# Design review: a minibinder against a bacterial gamma carbonic anhydrase family protein

The binder covered a broad surface of its target, a bacterial gamma carbonic anhydrase family protein. Two binder helices lay across loops rich in histidines and hydrophobic residues. A short binder strand paired with the target's N-terminal strand, beside an aromatic pocket walled partly by a target helix.

Target sequence: MPGGWFKASNAIVVDHVTVGEGSSVWFGAVIRGDIAPITIGKYTNIQDLACVHIDPDAPNRIGNYVSVAHHALCHGDEIGDFCLIGMHAVLMGGSRIGEGCIIGAGAIVTENKVIPPRSLVLGIPGKVVRQVTEQEVEHAKWRAMTYFENAKRWYTRNSGVPDKPLGKGPGM

Starting binder, 78 residues: SRKVDLDYYMENPEKISEKDFAVIVMMAVAVSDRLMARDDMPAPADMAELLYIHEVFDKYIAANRDKLEFEWSEDKNA

Structure prediction before any mutation:
Amino acid sequence: MPGGWFKASNAIVVDHVTVGEGSSVWFGAVIRGDIAPITIGKYTNIQDLACVHIDPDAPNRIGNYVSVAHHALCHGDEIGDFCLIGMHAVLMGGSRIGEGCIIGAGAIVTENKVIPPRSLVLGIPGKVVRQVTEQEVEHAKWRAMTYFENAKRWYTRNSGVPDKPLGKGPGM
Amino acid sequence: SRKVDLDYYMENPEKISEKDFAVIVMMAVAVSDRLMARDDMPAPADMAELLYIHEVFDKYIAANRDKLEFEWSEDKNA
């Protein structure tokens, strides 16, 4: 599938949104580029019910090989390449996430916070608790590519081929 | 807008219609926007409301798994 990206039919992607090659937007996700442009890179996945929006006058950039996990809210300015944004995590307006970061499930990155590259952030409010390892970054890339392969399977299954969900499947 | 009974759908997720789903999405969007309008920490009540709405969504997705479809686009612009 050269050059294209995937979207669940029930996901909402509206207005000025650009989505790069191999990326996927999953069930019930909402991406709104109505306030300012949103740019999503290559092989990035926006998982079930995740919401991507922005504050006024601030474009939102999500990089390559990023996983935005189920129910995450991304309203910041930037997410660098190879990040994992954990389930239910909240990135508040003006936040900037460096490359190779892991934002833990349920963590809240507060307004205008700048997270250095390769940071593991946990808690409410989110705090850097250690550096992300090279193995964790490679696993983030692997996870992103797995979501690309899963999106291809979902797209091609409509000929009566049985569904092969990854673990719990996209919808849980 | 149409009234939706989240407590009913929490117990009966298979009863969520496509119209109900769209309304519930708009409810989640509204809570998210209210949560993000702050320049401080999100209010705990807003977080709890959003989590409840998300759980109803999770049940909808699970109940309708066989009807879910994917589309593909070579156009980077949505």

All structures and binding effects described here were computed, and none was measured.

## Round 1: H54L/D58S

In the binder's third helix, His54 packed against target His71 and Asp58 hydrogen-bonded to it. H54L/D58S was predicted to weaken the interaction, so the starting design remained the current lead.

Leu54 touched target Leu49 and His71, but Ser58 hardly reached either, and several polar contacts farther along the binder disappeared. Losing the His71 hydrogen bond may have contributed, though neither mutation was tested alone.

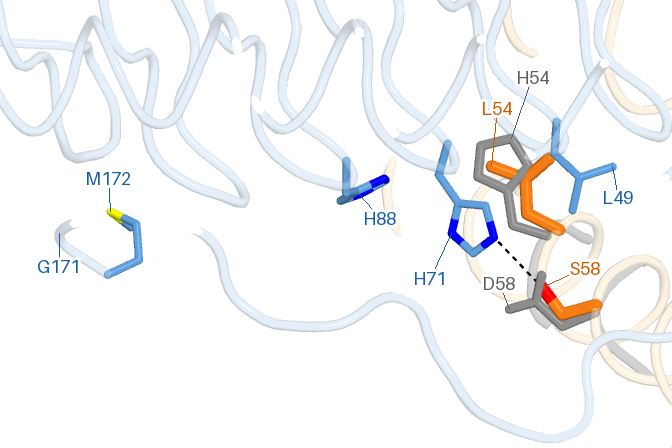
H54L/D58S near target Leu49, His71 and His88, with old side chains gray, new ones orange and target residues blue. Dashes in these pictures mark polar contacts in a single prediction; a bond that most other predictions lack is treated as absent in the text.

## Round 2: D40K

Binder Asp40, in the loop between the second and third helices, only grazed target Met92. With D40K, the binder was expected to bind more tightly, and this became the current lead.

Lys40 made no new contact to explain the gain. Replacing a negative charge with a positive one may have suited a loop lying near target Glu111.

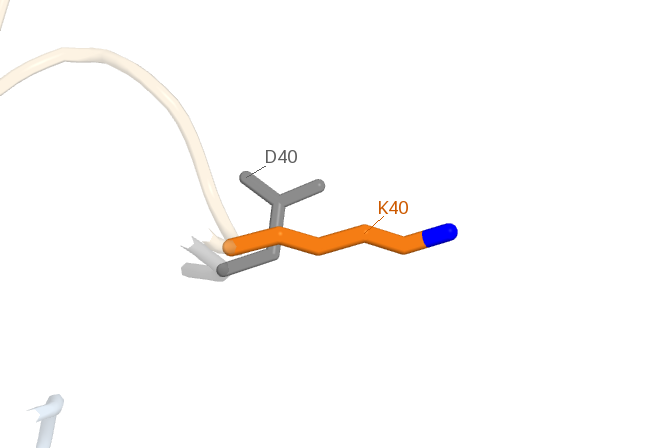
D40K, with no target residue close enough to be drawn.

## Round 3: E69N

Just before the binder's strand, Glu69 made backbone hydrogen bonds with target Ser9 and rested against target Asn158. Carrying E69N, the binder was predicted to bind worse than the current lead, and the mutation was dropped.

Asn69 kept the Ser9 bonds but lost the Asn158 contact. That loss need not have been the cause, since asparagine also tends to suit an extended backbone poorly.

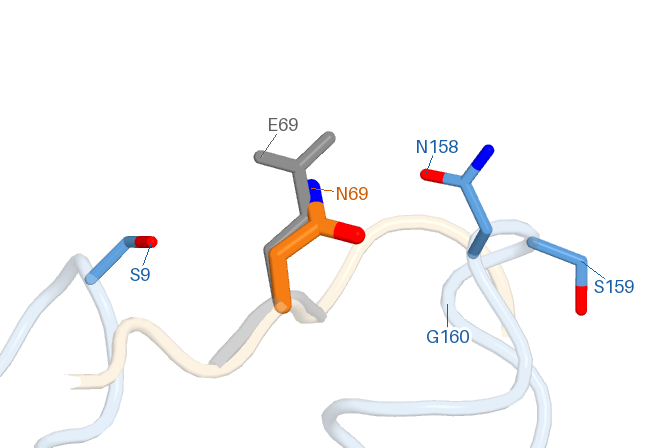
E69N beside target Ser9, Asn158, Ser159 and Gly160.

## Round 4: V25I/M36N/A78M

In the binder's second helix, Val25 touched target Leu49, while Met36 lay against target Leu73, His75 and Met92. The binder's terminal Ala78 contacted target Val13 and Val17. The modelled effect of V25I/M36N/A78M was a looser hold, and the lead stood.

Ile25 shifted to target Gly28, and Met78 reached target Trp5. Asn36 hydrogen-bonded to target Asp55 and Gly93 but left Leu73 and Met92. Trading hydrophobic packing for polar bonds was a plausible cost, though it was not isolated.

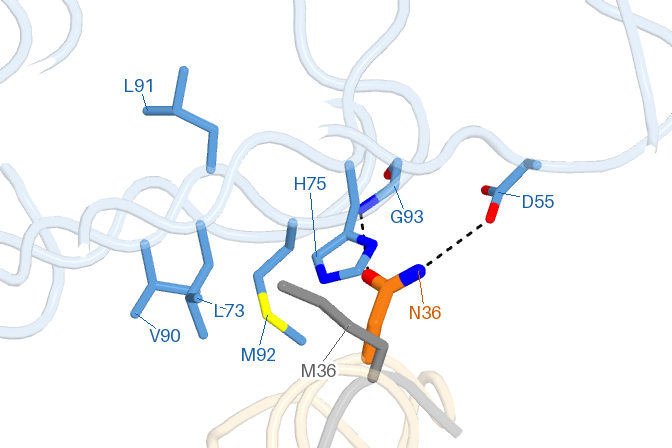
M36N among target Asp55, Leu73, His75, Met92 and Gly93.

## Round 5: E69K/E74T/K76P

Binder Glu69 contacted target Ser9 and Asn158. In the binder's tail, Glu74 brushed target Gly3 and Gly4, and Lys76 met target Val19 through packing and a backbone hydrogen bond. With E69K/E74T/K76P introduced, predicted affinity held about steady, and the lead was unchanged.

Lys69 and Thr74 reproduced the old contacts, while Pro76 kept the bond without the packing. These positions seemed to tolerate changes in charge.

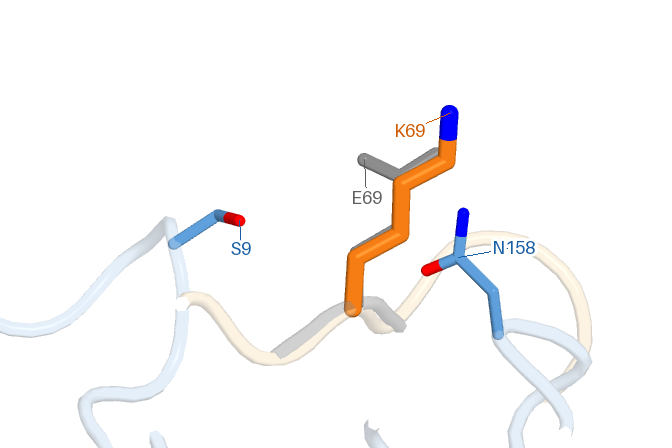
E69K beside target Ser9 and Asn158.

## Round 6: M36V/F70W/E71A

Binder Met36 covered target Leu73, His75 and Met92. On the binder's strand, Phe70 filled the pocket lined by target Phe6, Trp26, Phe27, Ala151, Trp154 and Tyr155, and Glu71 hydrogen-bonded to target Ser9. The thing to know about M36V/F70W/E71A is that it greatly weakened the predicted interaction. It was discarded.

Trp70 kept the pocket contacts and bonded to the Ala151 backbone, Val36 fell short of Met92, and Ala71 lost Ser9. The larger ring may have crowded the pocket, but either shortened side chain could also have been responsible.

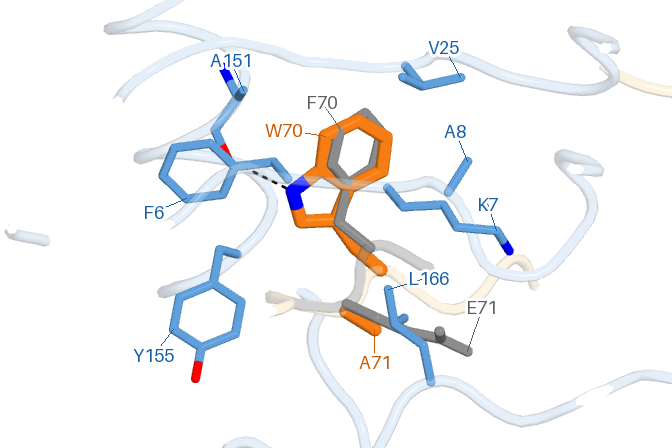
F70W/E71A with target Phe6, Lys7, Ala8, Ala151 and Tyr155.

## Round 7: L35I/D39G/K76P

Binder Leu35, in the second helix, skimmed target Leu73, Val90 and Met92, and Asp39 in the following loop skimmed target Glu111. Binder Lys76 lay against target Val19. With L35I/D39G/K76P, tighter binding was expected, and all three mutations entered the current lead.

Ile35 settled against Met92, the backbone of binder Lys40 bonded to Glu111, and Pro76 retained its backbone bond to Val19. Better packing and less repulsion near Glu111 were likely contributors, though their shares could not be separated.

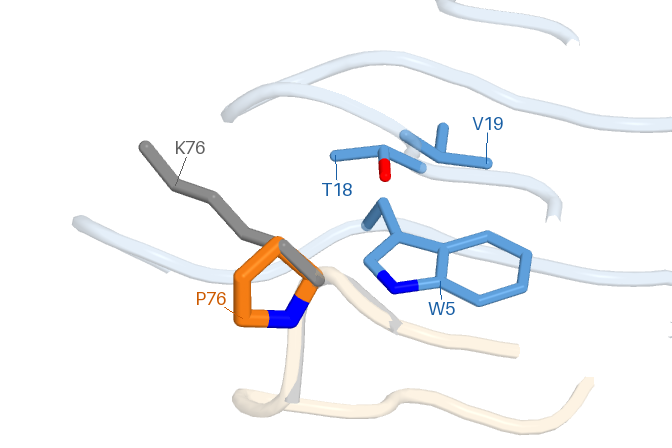
K76P near target Trp5, Thr18 and Val19.

## Round 8: L68E

Binder Leu68, in the loop leading to the strand, sat against target Phe27 and Trp154. Carrying L68E, the binder was computed to bind far worse than the current lead, so leucine stayed.

Glu68 kept Phe27, lost Trp154 and hydrogen-bonded to target Asn10. Pulling a carboxylate out of water and against an aromatic surface probably cost more than that bond returned.

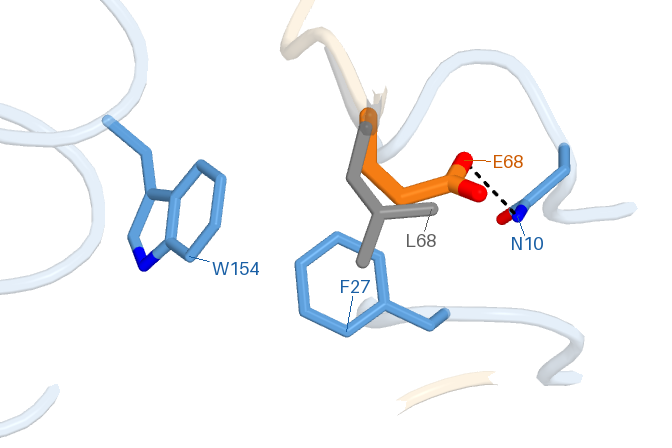
L68E with target Asn10, Phe27 and Trp154.

## Round 9: P42L

Pro42, in the loop between the binder's interface helices, rested on target Met92 and Ile108. The predicted effect of P42L was a much looser hold, and proline was retained.

Leu42 kept only Ile108. Its binder neighbors suffered too: Ile35 lost target Met92, Lys40 lost target Glu111, and Met41 lost target Ile108. Proline's compact, rigid ring probably both fitted this patch and shaped the loop.

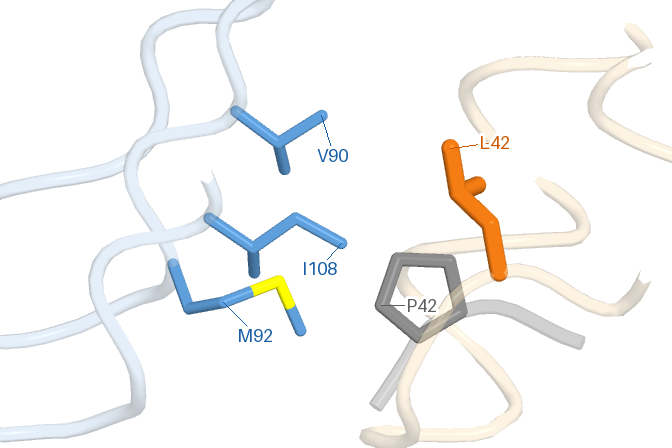
P42L beside target Val90, Met92 and Ile108.

## Round 10: F57A/A78N

Phe57, in the binder's third helix, contacted target Phe27, Gly28, Asp48 and Leu49. Binder Ala78 touched target Val13 and Val17. With F57A/A78N introduced, predicted affinity rose, and this became the current lead.

Asn78 added hydrogen bonds to the backbone of target Val13 and Asp15. Ala57 kept only Leu49, but binder Phe21 and Ile61 now also reached that residue. A better anchored tail, closer helix packing or both could have helped. Binder Leu68 lost target Trp154 here too, suggesting that charge was the larger problem in round 8.

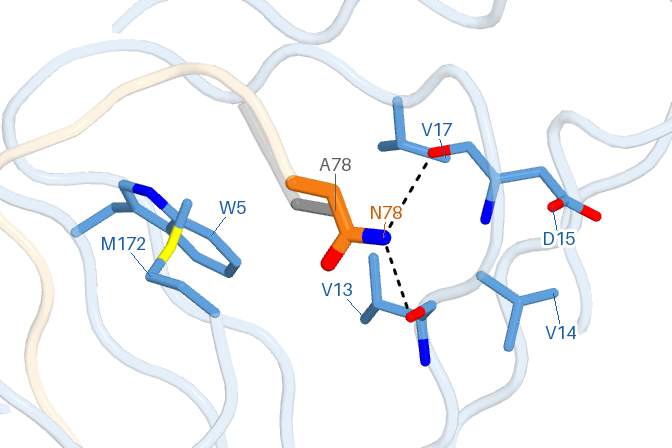
A78N with target Val13, Val14, Asp15 and Val17.

## Round 11: E74T

Binder Glu74, just past the strand, made only glancing contact with target Gly3 and Gly4. On its own, E74T left the predicted interaction essentially alone and was not adopted.

Thr74 was equally peripheral, consistent with a side chain that contributed little.

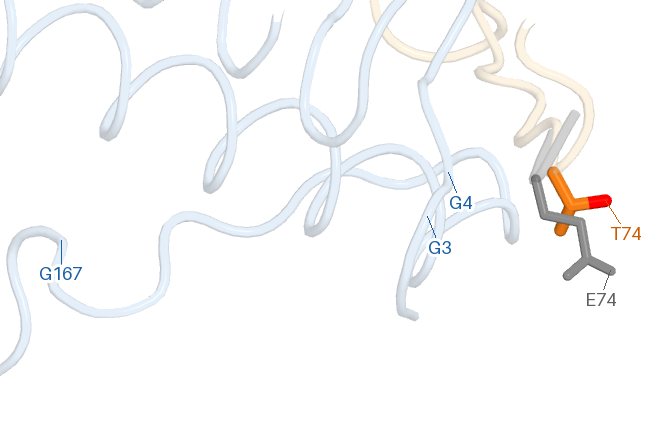
E74T near target Gly3, Gly4 and Gly167.

## Round 12: H54Y/W72F

Binder His54 touched target Leu49 and His71, while Trp72 on the binder's strand lay against target Met1, Gly4, Phe6 and Tyr155. With H54Y/W72F, the binder was expected to bind about as tightly, and the lead stood.

Both replacements preserved those contacts, with Tyr54 adding target His88 and Phe72 adding target Trp5. Other aromatic rings apparently served, although the extra contacts brought no net gain.

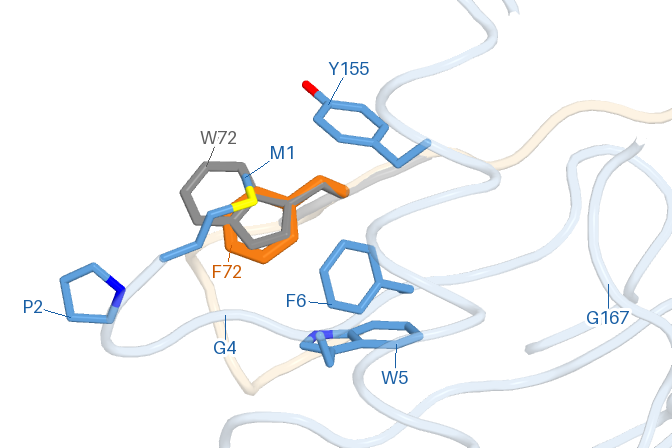
W72F among target Met1, Gly4, Trp5, Phe6 and Tyr155.

## Round 13: D58K/R65Q/E69A

In the binder's third helix, Asp58 hydrogen-bonded to target His71 and Arg65 leaned on target Trp154. Binder Glu69 held target Ser9 through its backbone. Carrying D58K/R65Q/E69A, the binder was predicted to bind much like the current lead, which was kept.

Lys58 packed against His71, the Gln65 backbone bonded to target Arg157, and Ala69 still paired with Ser9. Binder Leu51 and Leu68 regained target His88 and Trp154, respectively. The His71 hydrogen bond therefore looked dispensable, or at least replaceable.

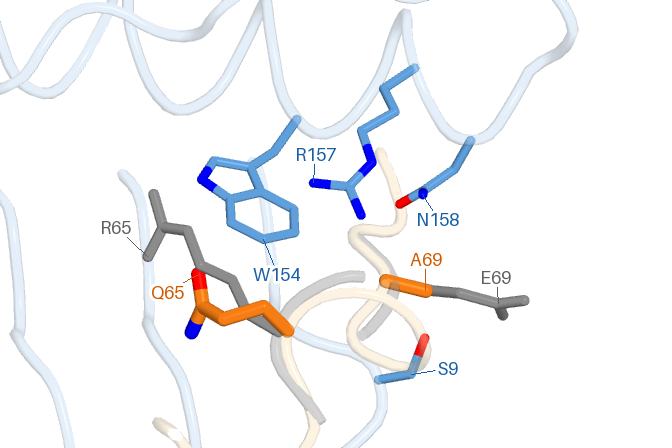
R65Q/E69A with target Ser9, Trp154, Arg157 and Asn158.

## Round 14: Y9F/R65Y

Tyr9, in the binder's first helix, had no consistent target contact, and binder Arg65 touched target Trp154. The modelled hold with Y9F/R65Y was neither clearly tighter nor looser, so neither mutation was kept.

Phe9 stayed out of the interface, while Tyr65 contacted target Trp154 and Leu166. An aromatic ring seemed to cover this surface about as well as arginine had.

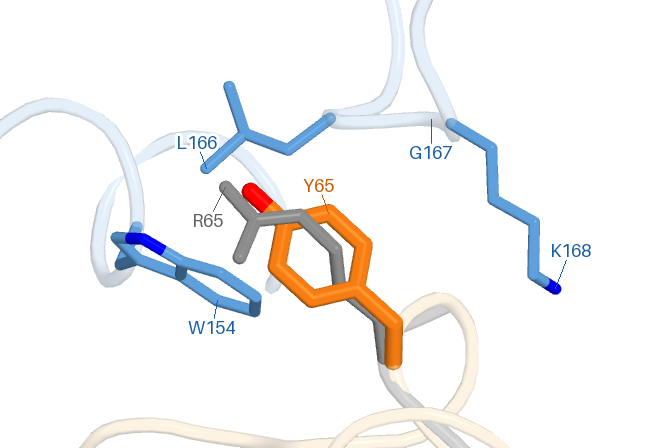
R65Y beside target Trp154 and Leu166.

## Round 15: S32E/E74S

Ser32, in the binder's second helix, touched target Leu73, and binder Glu74 grazed target Gly3 and Gly4. With S32E/E74S introduced, computed affinity stayed roughly level, leaving the lead in place.

Glu32 additionally reached target Cys51, and Ser74 only brushed Gly4. Binder position 32 apparently had room for a longer, charged side chain.

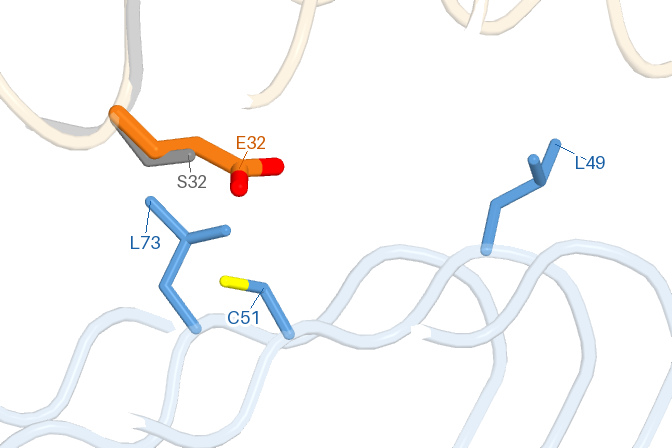
S32E near target Leu49, Cys51 and Leu73.

## Round 16: S32I/G39V

Binder Ser32 rested on target Leu73, and binder Gly39 lightly touched target Met92 and Glu111. S32I/G39V left the predicted interaction much as it was and was not carried forward.

Ile32 added target Cys51, while binder Ile35 lost Met92 and binder Lys40 lost its bond to Glu111. Gains and losses may have cancelled, or those contacts may have mattered less than removing negative charge from the loop.

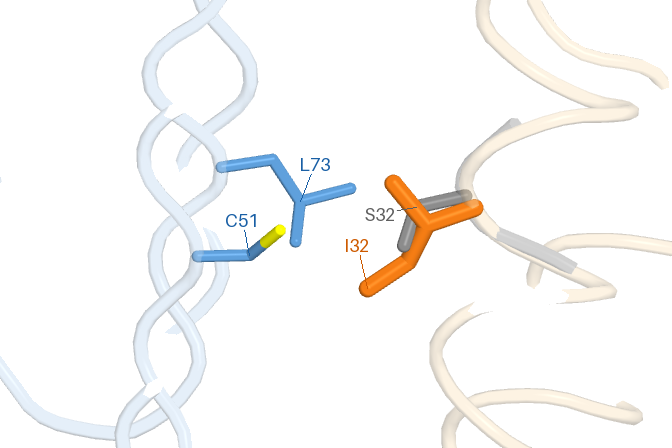
S32I beside target Cys51 and Leu73.

## The best design

The lead from round 10 ranked best overall. It carried L35I/D39G/D40K/F57A/K76P/A78N and was predicted to bind far better than the starting design, with a confidently modelled interface.

Final sequence: SRKVDLDYYMENPEKISEKDFAVIVMMAVAVSDRIMARGKMPAPADMAELLYIHEVADKYIAANRDKLEFEWSEDPNN

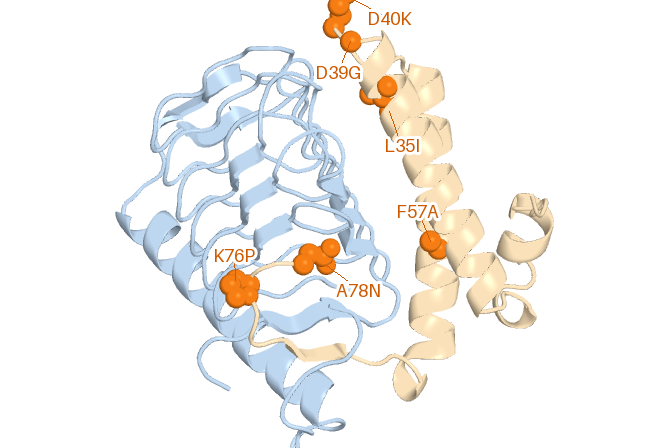
The final complex, with the target pale blue, the binder pale orange and side chains that differ from the start as orange spheres.

## What this target wants

The predictions favored a binder strand paired with the target's N-terminal backbone, with phenylalanine at position 70 in the aromatic pocket, an aromatic ring at 72 and leucine at 68 against target Phe27. They also favored hydrophobic cover around target Leu73, Met92 and Ile108, supplied by binder Met36 and Pro42, and a less acidic loop near target Glu111. Alanine at binder position 57 and asparagine at 78 were favored as a pair. Binder Asp33 formed a salt bridge with target Arg32, but its value went untested.

Binder positions 32, 65 and 74 tolerated variety. The clearest things to avoid were glutamate at 68 and leucine at 42, followed by asparagine at 69. Shorter side chains at 36 and tryptophan at 70 were also disfavored, though they were tried only alongside other mutations.